Q: Which surface of the target does this 70-residue minibinder cover? The target is the UPF0102 protein GCM10011498_15350 from Rhodobacterales.

Target: MDRATTGKISFLKGQAAEGQVAQAYERNGFEIVDRRWKSKEGEIDLVARHKGKLYFIEVKASKTFETAVQQITPRQQKRIHNCALQYLAEKTGHLDVDCRFDAALVDSAGRIKILPGALLAA

Starting binder: MSISKEEKKRRYYELKEKYGLKRDIYPLMTLNGDVIAIVGSEIPPDPDEYVEVDLTEEMKREFRELLALQ

Predicted structure:
Amino acid sequence: MDRATTGKISFLKGQAAEGQVAQAYERNGFEIVDRRWKSKEGEIDLVARHKGKLYFIEVKASKTFETAVQQITPRQQKRIHNCALQYLAEKTGHLDVDCRFDAALVDSAGRIKILPGALLAA
Amino acid sequence: MSISKEEKKRRYYELKEKYGLKRDIYPLMTLNGDVIAIVGSEIPPDPDEYVEVDLTEEMKREFRELLALQ
């Protein structure tokens, strides 16, 4: 039996969900260009590129898609947007880059539901 | 006021059924505290395939109230 602690097991489950989402984007022609990209503003789970556009992807795993979507909060969205601005400044030198913010929901069966543009500021 | 994850999930389903929202439609709260609804996709869509569903003010109010519970 693995000697992993409860906290270590939870961490590995979160990384598995991110991997499943990354594979789903790759199978559909997206290139994953960064994973778990960190700044002082926060962390971006996945960054993808497709047809000249950047995609900032937040992965939410829960038993159901409905419980996963409810993990998306205004405070988290603000952190993700600020982190994405840092990403754009560092990687492209521009803040007016064409991009989209997606939420990717993962249920307990490993199914994926993409909410495209779900994390946009109004 | 806090509620359990299971109770919040149940109320989310109930509101979707009350307003006839199909199961692939996901209301969520924006960073401004507004409510929008996004059509979910099993695959990541191409850049211009973003779809948003219009919500009435009554729908927005009820989902906002639910989604604000902790």

A: It covers the target's helical stretch from Phe65 to Lys78, the strand from Lys113 to Pro116 with the tail beyond it, and a patch around Tyr25 and Phe30. All structures and binding effects here, however reasonable, are computed rather than measured.

Q: What do the binder mutations I43V and D46A do?

A: They are predicted to be neutral, so the starting design remains the current lead. Valine keeps isoleucine's contact with target Asn28. Alanine gives up hydrogen bonds to target His50 and Arg100 and a salt bridge to Lys51, which suggests these polar links are dispensable.

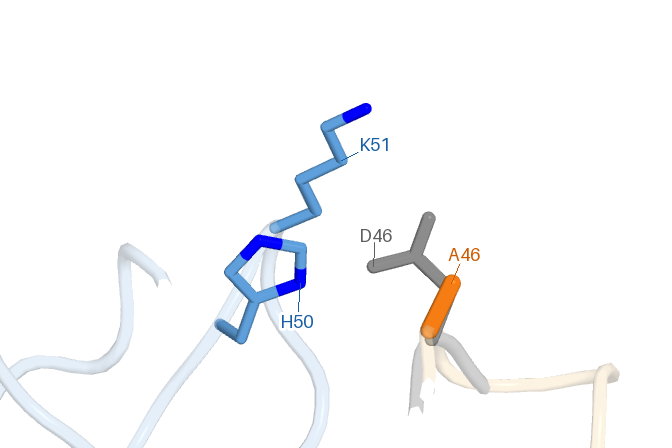
D46A near target His50 and Lys51, with the old side chain gray, the new one orange and target residues blue. Dashes in these pictures mark polar contacts in a single prediction; a bond that most other predictions lack is treated as absent in the text.

Q: What about L28F, V39R and I43V?

A: The modelled interaction is essentially unchanged. Binder Phe28 trades target Val69 for Ile72 and keeps Ala118, exchanging one hydrophobic neighbour for another. Binder position 39 still only grazes the target, and Val43 stays against target Asn28.

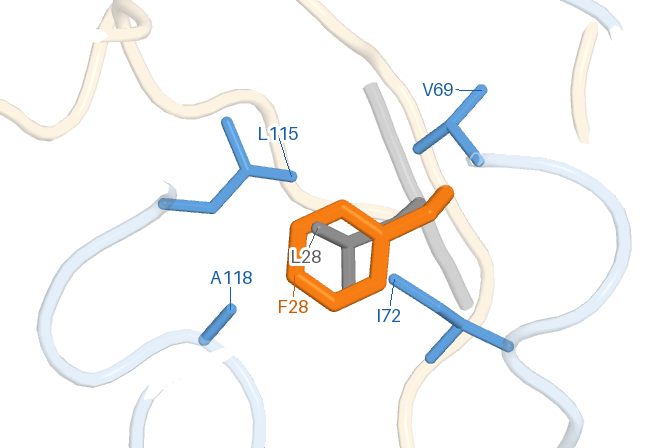
L28F among target Val69, Ile72, Leu115 and Ala118.

Q: And M29V with L31F?

A: This variant ties in silico. Valine loses methionine's contact with target Pro74 but keeps the backbone hydrogen bond to Gln77. Where binder Leu31 met target Lys78 and Ala121, phenylalanine also reaches Pro74, Gln77 and His81, with no net gain for the pair.

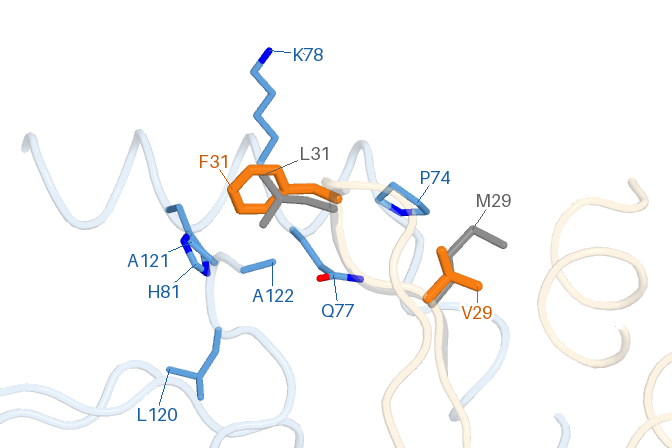
L31F and M29V beside target Pro74, Gln77, Lys78 and His81.

Q: How do K16E and Y50K fare?

A: They come out behind in the prediction. Binder Lys16 formed a salt bridge with target Glu66, whereas glutamate puts like charges together. Binder Tyr50 rested on target Pro116 and Gly117, and lysine finds no stable partner. Either mutation could be responsible.

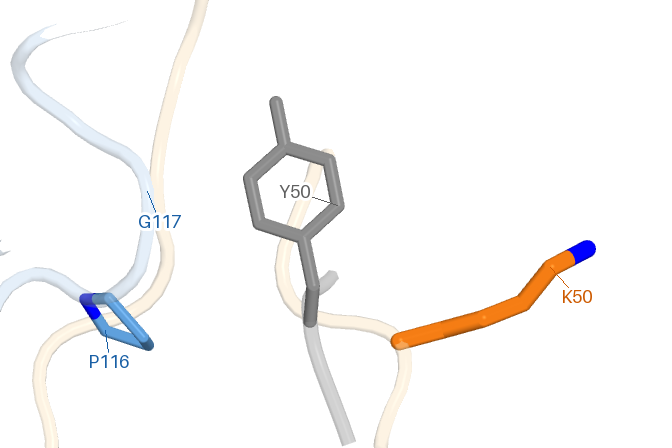
Y50K next to target Pro116 and Gly117.

Q: What happens with L31P and Y50H?

A: The predicted effect is neutral. Proline keeps leucine's contacts and adds target Gln77 and Leu120. Histidine loses target Gly117 but still lies on Pro116, so a smaller ring may suffice against that proline.

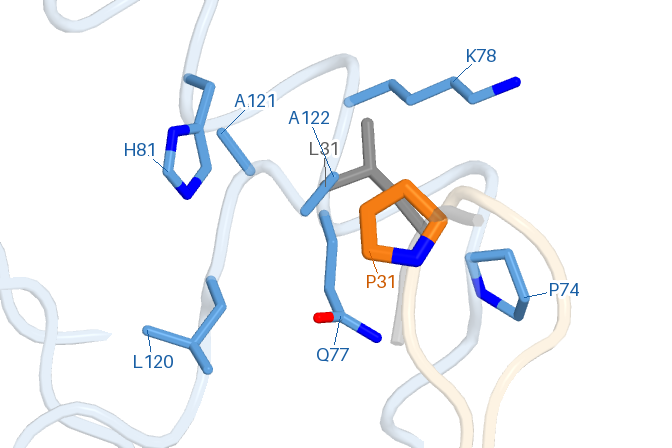
L31P with target Gln77, Lys78, Leu120 and Ala121.

Q: What about K8L with Y26I?

A: The modelled interaction gets much weaker. Tyr26, on the binder's first strand, spanned target Phe65, Val69, Leu105, Lys113 and Leu115, a largely hydrophobic pocket. Isoleucine reaches only Val69 and Leu115. In the binder's first helix, position 8 leaves target Gln70 and Tyr12 loses its packing. A poorly filled pocket is a plausible cause, though K8L may contribute.

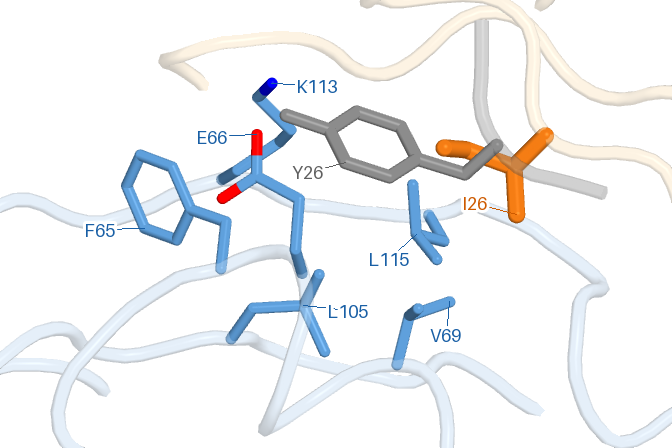
Y26I among target Phe65, Val69, Leu105, Lys113 and Leu115.

Q: And G40L with P44W?

A: These are predicted to be strongly deleterious. In the binder's loop, Gly40 skimmed the target strand and Pro44 nestled among target Ala24, Tyr25, Asn28, Phe30 and Ile114. The variant cannot be placed reliably, so crowding by the larger side chains is only a guess.

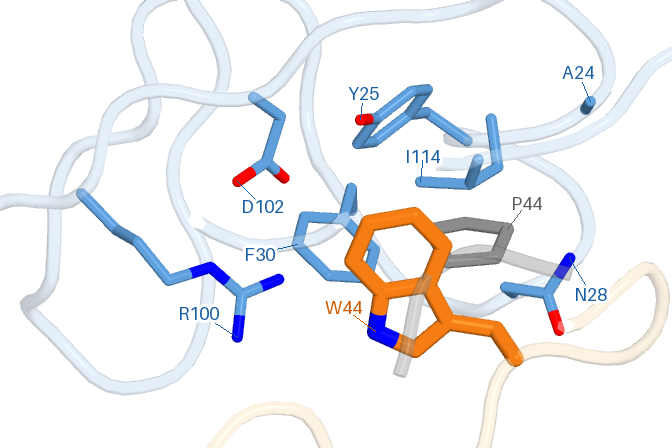
P44W near target Tyr25, Asn28, Phe30 and Ile114.

Q: What if P44W comes with D34M and I38F?

A: That variant underperforms by a wide margin in silico. Tryptophan leaves target Ala24, Asn28 and Phe30 for Arg100 and Pro116, while binder Pro45 and Asp46 lose their backbone hydrogen bonds to target Arg100, suggesting a displaced loop. Binder Phe38 also loses isoleucine's hold on target Leu115 and Pro116, so the blame may be shared. Binder Met34 makes no lasting contact.

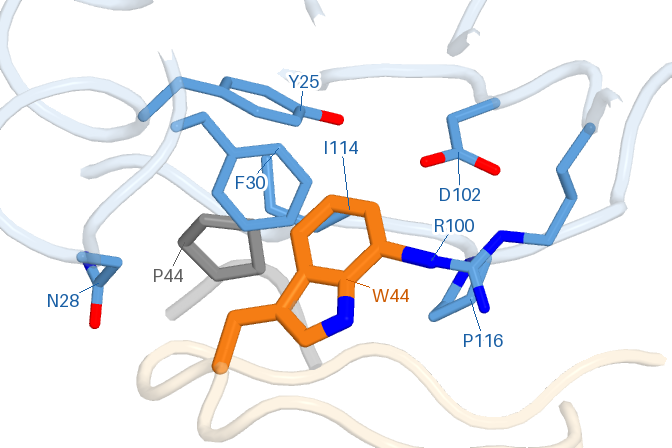
P44W with target Tyr25, Arg100, Ile114 and Pro116.

Q: How about T30N, S41V and Y50E?

A: They fall far behind in the prediction, with no trustworthy bound arrangement. Originally, binder Thr30 hardly met the target, Ser41 paired backbone to backbone with target Ile114, and binder Tyr50 covered target Pro116. Branched valine might distort the pairing, or glutamate might replace the ring poorly, but the cause is unresolved.

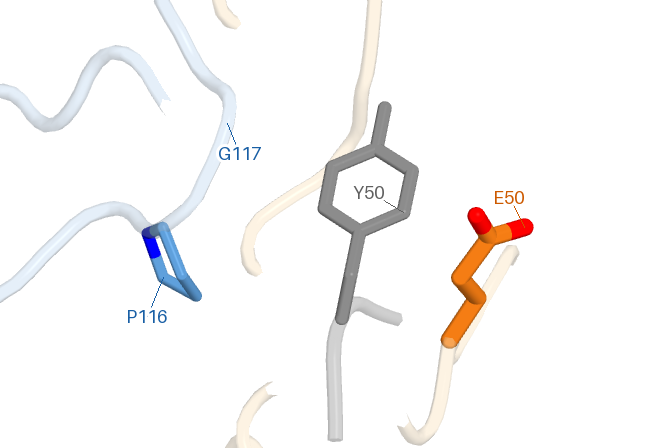
Y50E laid onto the earlier design's pose, beside target Pro116 and Gly117.

Q: What do Y26L, D34Y and E42I give?

A: A much weaker modelled interaction. Binder Leu26 touches only target Glu66, abandoning the pocket. Position 42, previously peripheral, now lies on the target's Tyr25 and Phe30 patch, where binder Pro44 loses target Asn28. The hydrophobic isoleucine may pull the loop out of register. Binder Tyr34 finds no steady partner.

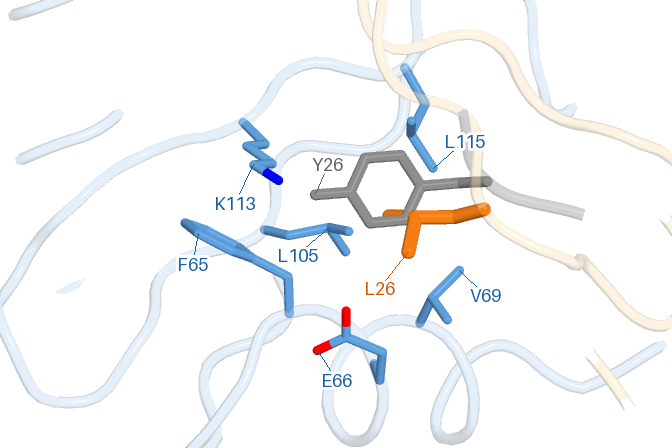
Y26L near target Phe65, Glu66, Val69 and Leu115.

Q: And N32W with G40L?

A: The pair is predicted to be highly deleterious. Both original residues only brushed the target, binder Asn32 at target Ala122, and the variant has no dependable placement. Both variants containing G40L behave this way, hinting that there is little room beside the target strand, though neither isolates the mutation.

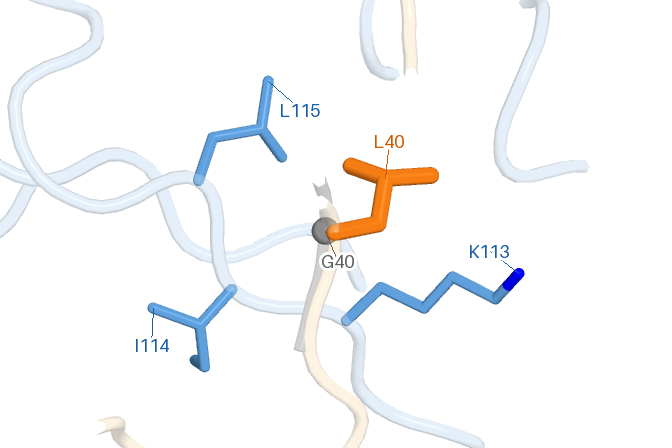
G40L beside target Lys113, Ile114 and Leu115.

Q: What about Y13Q, N32K and E42D?

A: They come out level in the prediction. Glutamine gives up binder Tyr13's hydrogen bond and packing with target Glu66. Meanwhile, binder Lys32 settles on target Ala122, and Asp42 makes a salt bridge to target Lys113 that the longer glutamate did not. Gains and losses may cancel.

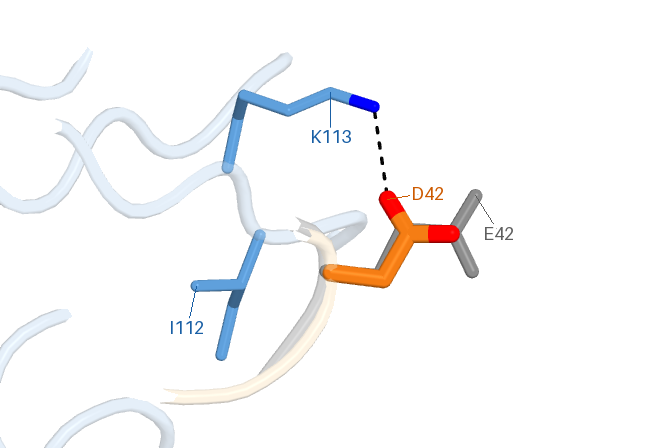
E42D next to target Ile112 and Lys113.

Q: How does Y26L do with S41G?

A: It underperforms in silico. Leucine keeps target Phe65, Val69 and Lys113 and adds Glu66, but misses Leu105 and Leu115. Binder Ile38 also slips off target Leu115. Glycine preserves the backbone bond to target Ile114, though its flexibility could loosen the loop.

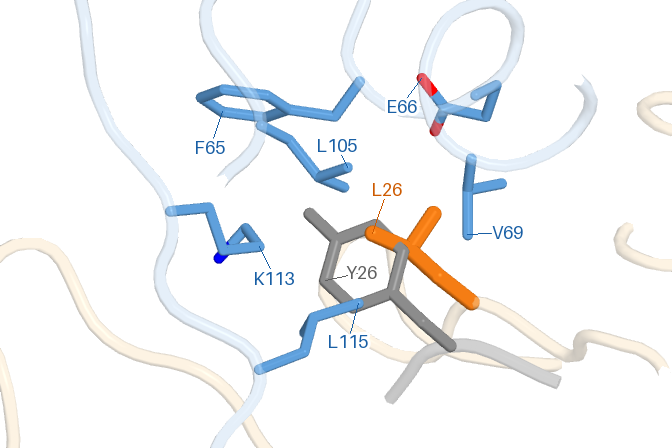
Y26L with target Phe65, Val69, Leu105, Lys113 and Leu115.

Q: And L31A with E42D?

A: This variant comes out ahead in the prediction and becomes the current lead, so both mutations carry forward. Alanine drops leucine's contact with target Ala121, keeps Lys78 and gains a backbone hydrogen bond to Gln77. Binder Asp42 again pairs with target Lys113, and binder Tyr50 gains target Arg100. The new polar links may help, but each also appeared in a neutral variant, so neither earns sole credit.

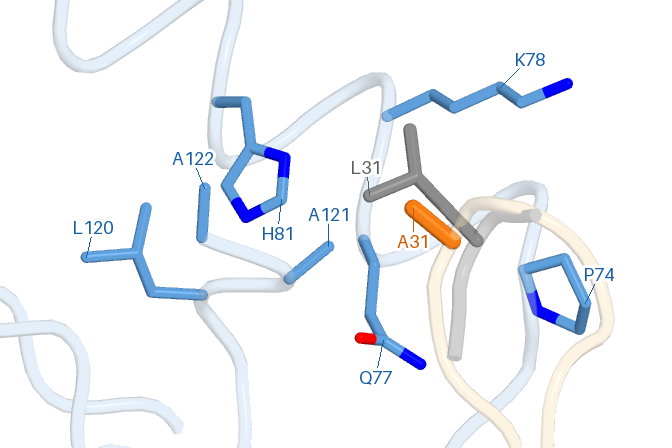
L31A near target Gln77, Lys78 and Ala121.

Q: What do K9Y and Y26L do to that lead?

A: They are predicted to be neutral. Binder position 9 moves from target Thr64 to Thr67 and Gln70. Binder Leu26 loses target Leu105 and Lys113 and adds Glu66, but this time holds Phe65, Val69 and Leu115 together. Leucine can apparently serve in some settings, perhaps when it stays seated in the pocket.

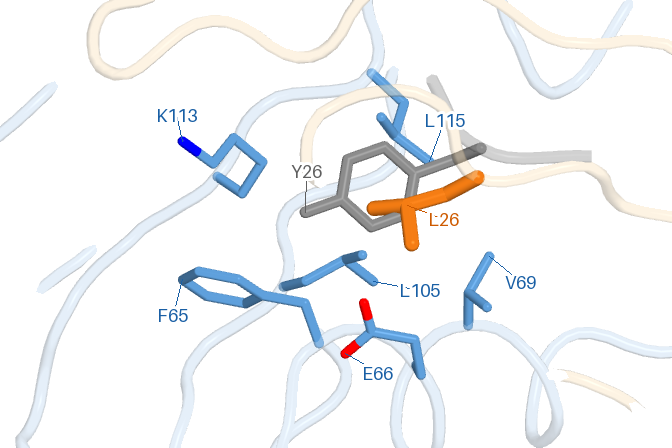
Y26L among target Phe65, Glu66, Val69 and Leu115.

Q: What about E17A, Y26F and M29L?

A: The modelled interaction holds steady. Phenylalanine reproduces tyrosine's pocket contacts, suggesting the hydroxyl is unnecessary. Binder Leu29, like methionine, touches target Pro74 and bonds through its backbone to Gln77. Binder position 17 stays clear of the target either way.

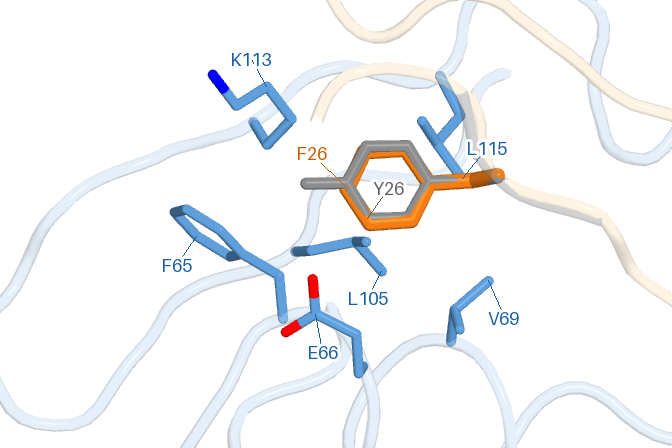
Y26F with target Phe65, Val69, Leu105, Lys113 and Leu115.

Q: And Y26I with P27V?

A: They underperform severely in silico. Isoleucine again keeps only target Val69 and Leu115, and binder Tyr12 again loses target Val69 and Gln70. Binder Val27 lacks even proline's glancing contact. Seeing this pattern with a different partner mutation suggests that isoleucine, branched close to the backbone, fits the pocket poorly.

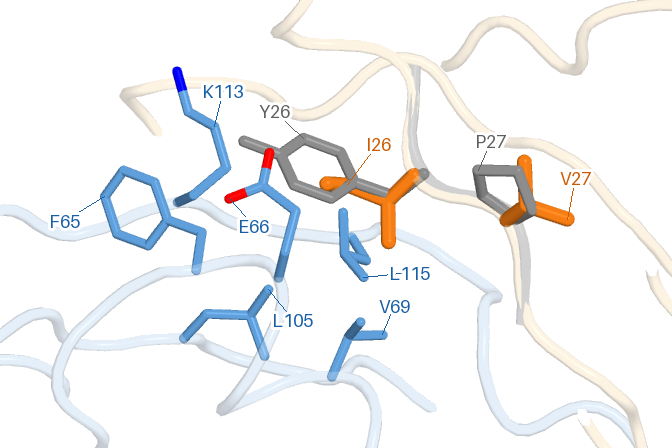
Y26I and P27V near target Phe65, Val69 and Leu115.

Q: How do Y13L, L28M and T30D fare?

A: They are predicted to be beneficial, and the variant becomes the current lead. Binder Met28 keeps target Ile72 and Ala118 and regains Val69, perhaps because its flexible chain can span the whole patch. Binder Leu13 rests on target Glu66 without tyrosine's hydrogen bond, and Asp30, like threonine, only grazes the target. Methionine offers the most visible explanation, but its effect is not isolated.

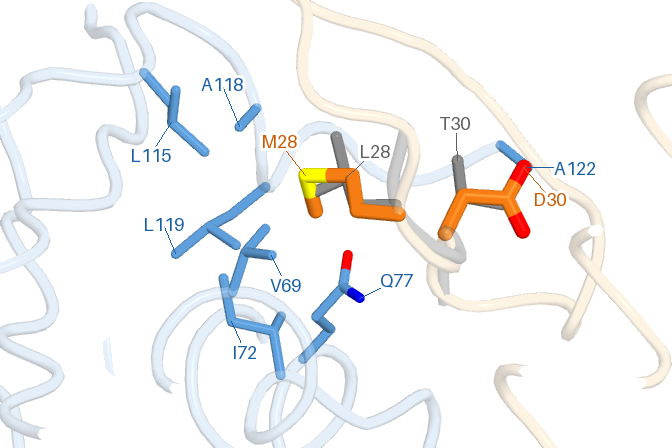
L28M and T30D with target Val69, Ile72, Gln77 and Ala118.

Q: Which design is best overall?

A: That lead, carrying Y13L, L28M, T30D, L31A and E42D. It far outperforms the starting binder in silico, and its interface is confidently predicted.

Final binder: MSISKEEKKRRYLELKEKYGLKRDIYPMMDANGDVIAIVGSDIPPDPDEYVEVDLTEEMKREFRELLALQ

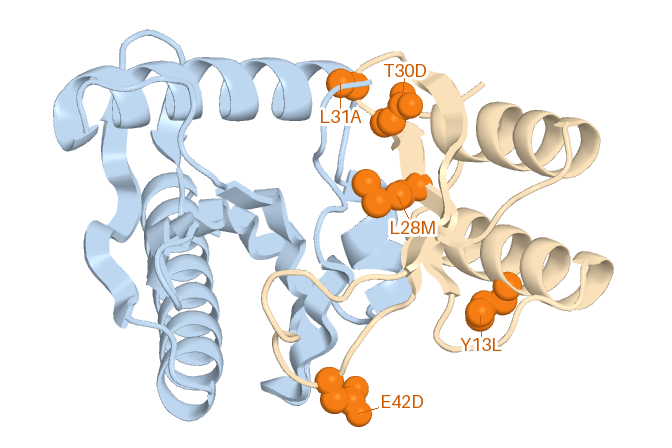
The final complex, with the target pale blue, the binder pale orange and the mutated side chains as orange spheres.

Q: So what does this target want from a binder?

A: The predictions favor a hydrophobic centre: tyrosine or phenylalanine at binder position 26, filling the pocket around target Phe65 and Leu115, and a nonpolar residue at 28, methionine in the best design. Around it they favor backbone hydrogen bonds to target Gln77 and Ile114, and aspartate at binder position 42 facing target Lys113. Binder positions 13, 29 and 31 accept varied side chains.

They also favor keeping binder Gly40 and Pro44 compact, with a ring at position 50 against target Pro116. The things to avoid, all inferred from combined mutations, are isoleucine at 26, bulk at 40 or 44, a charged chain at 50 and an acid at 16 beside target Glu66.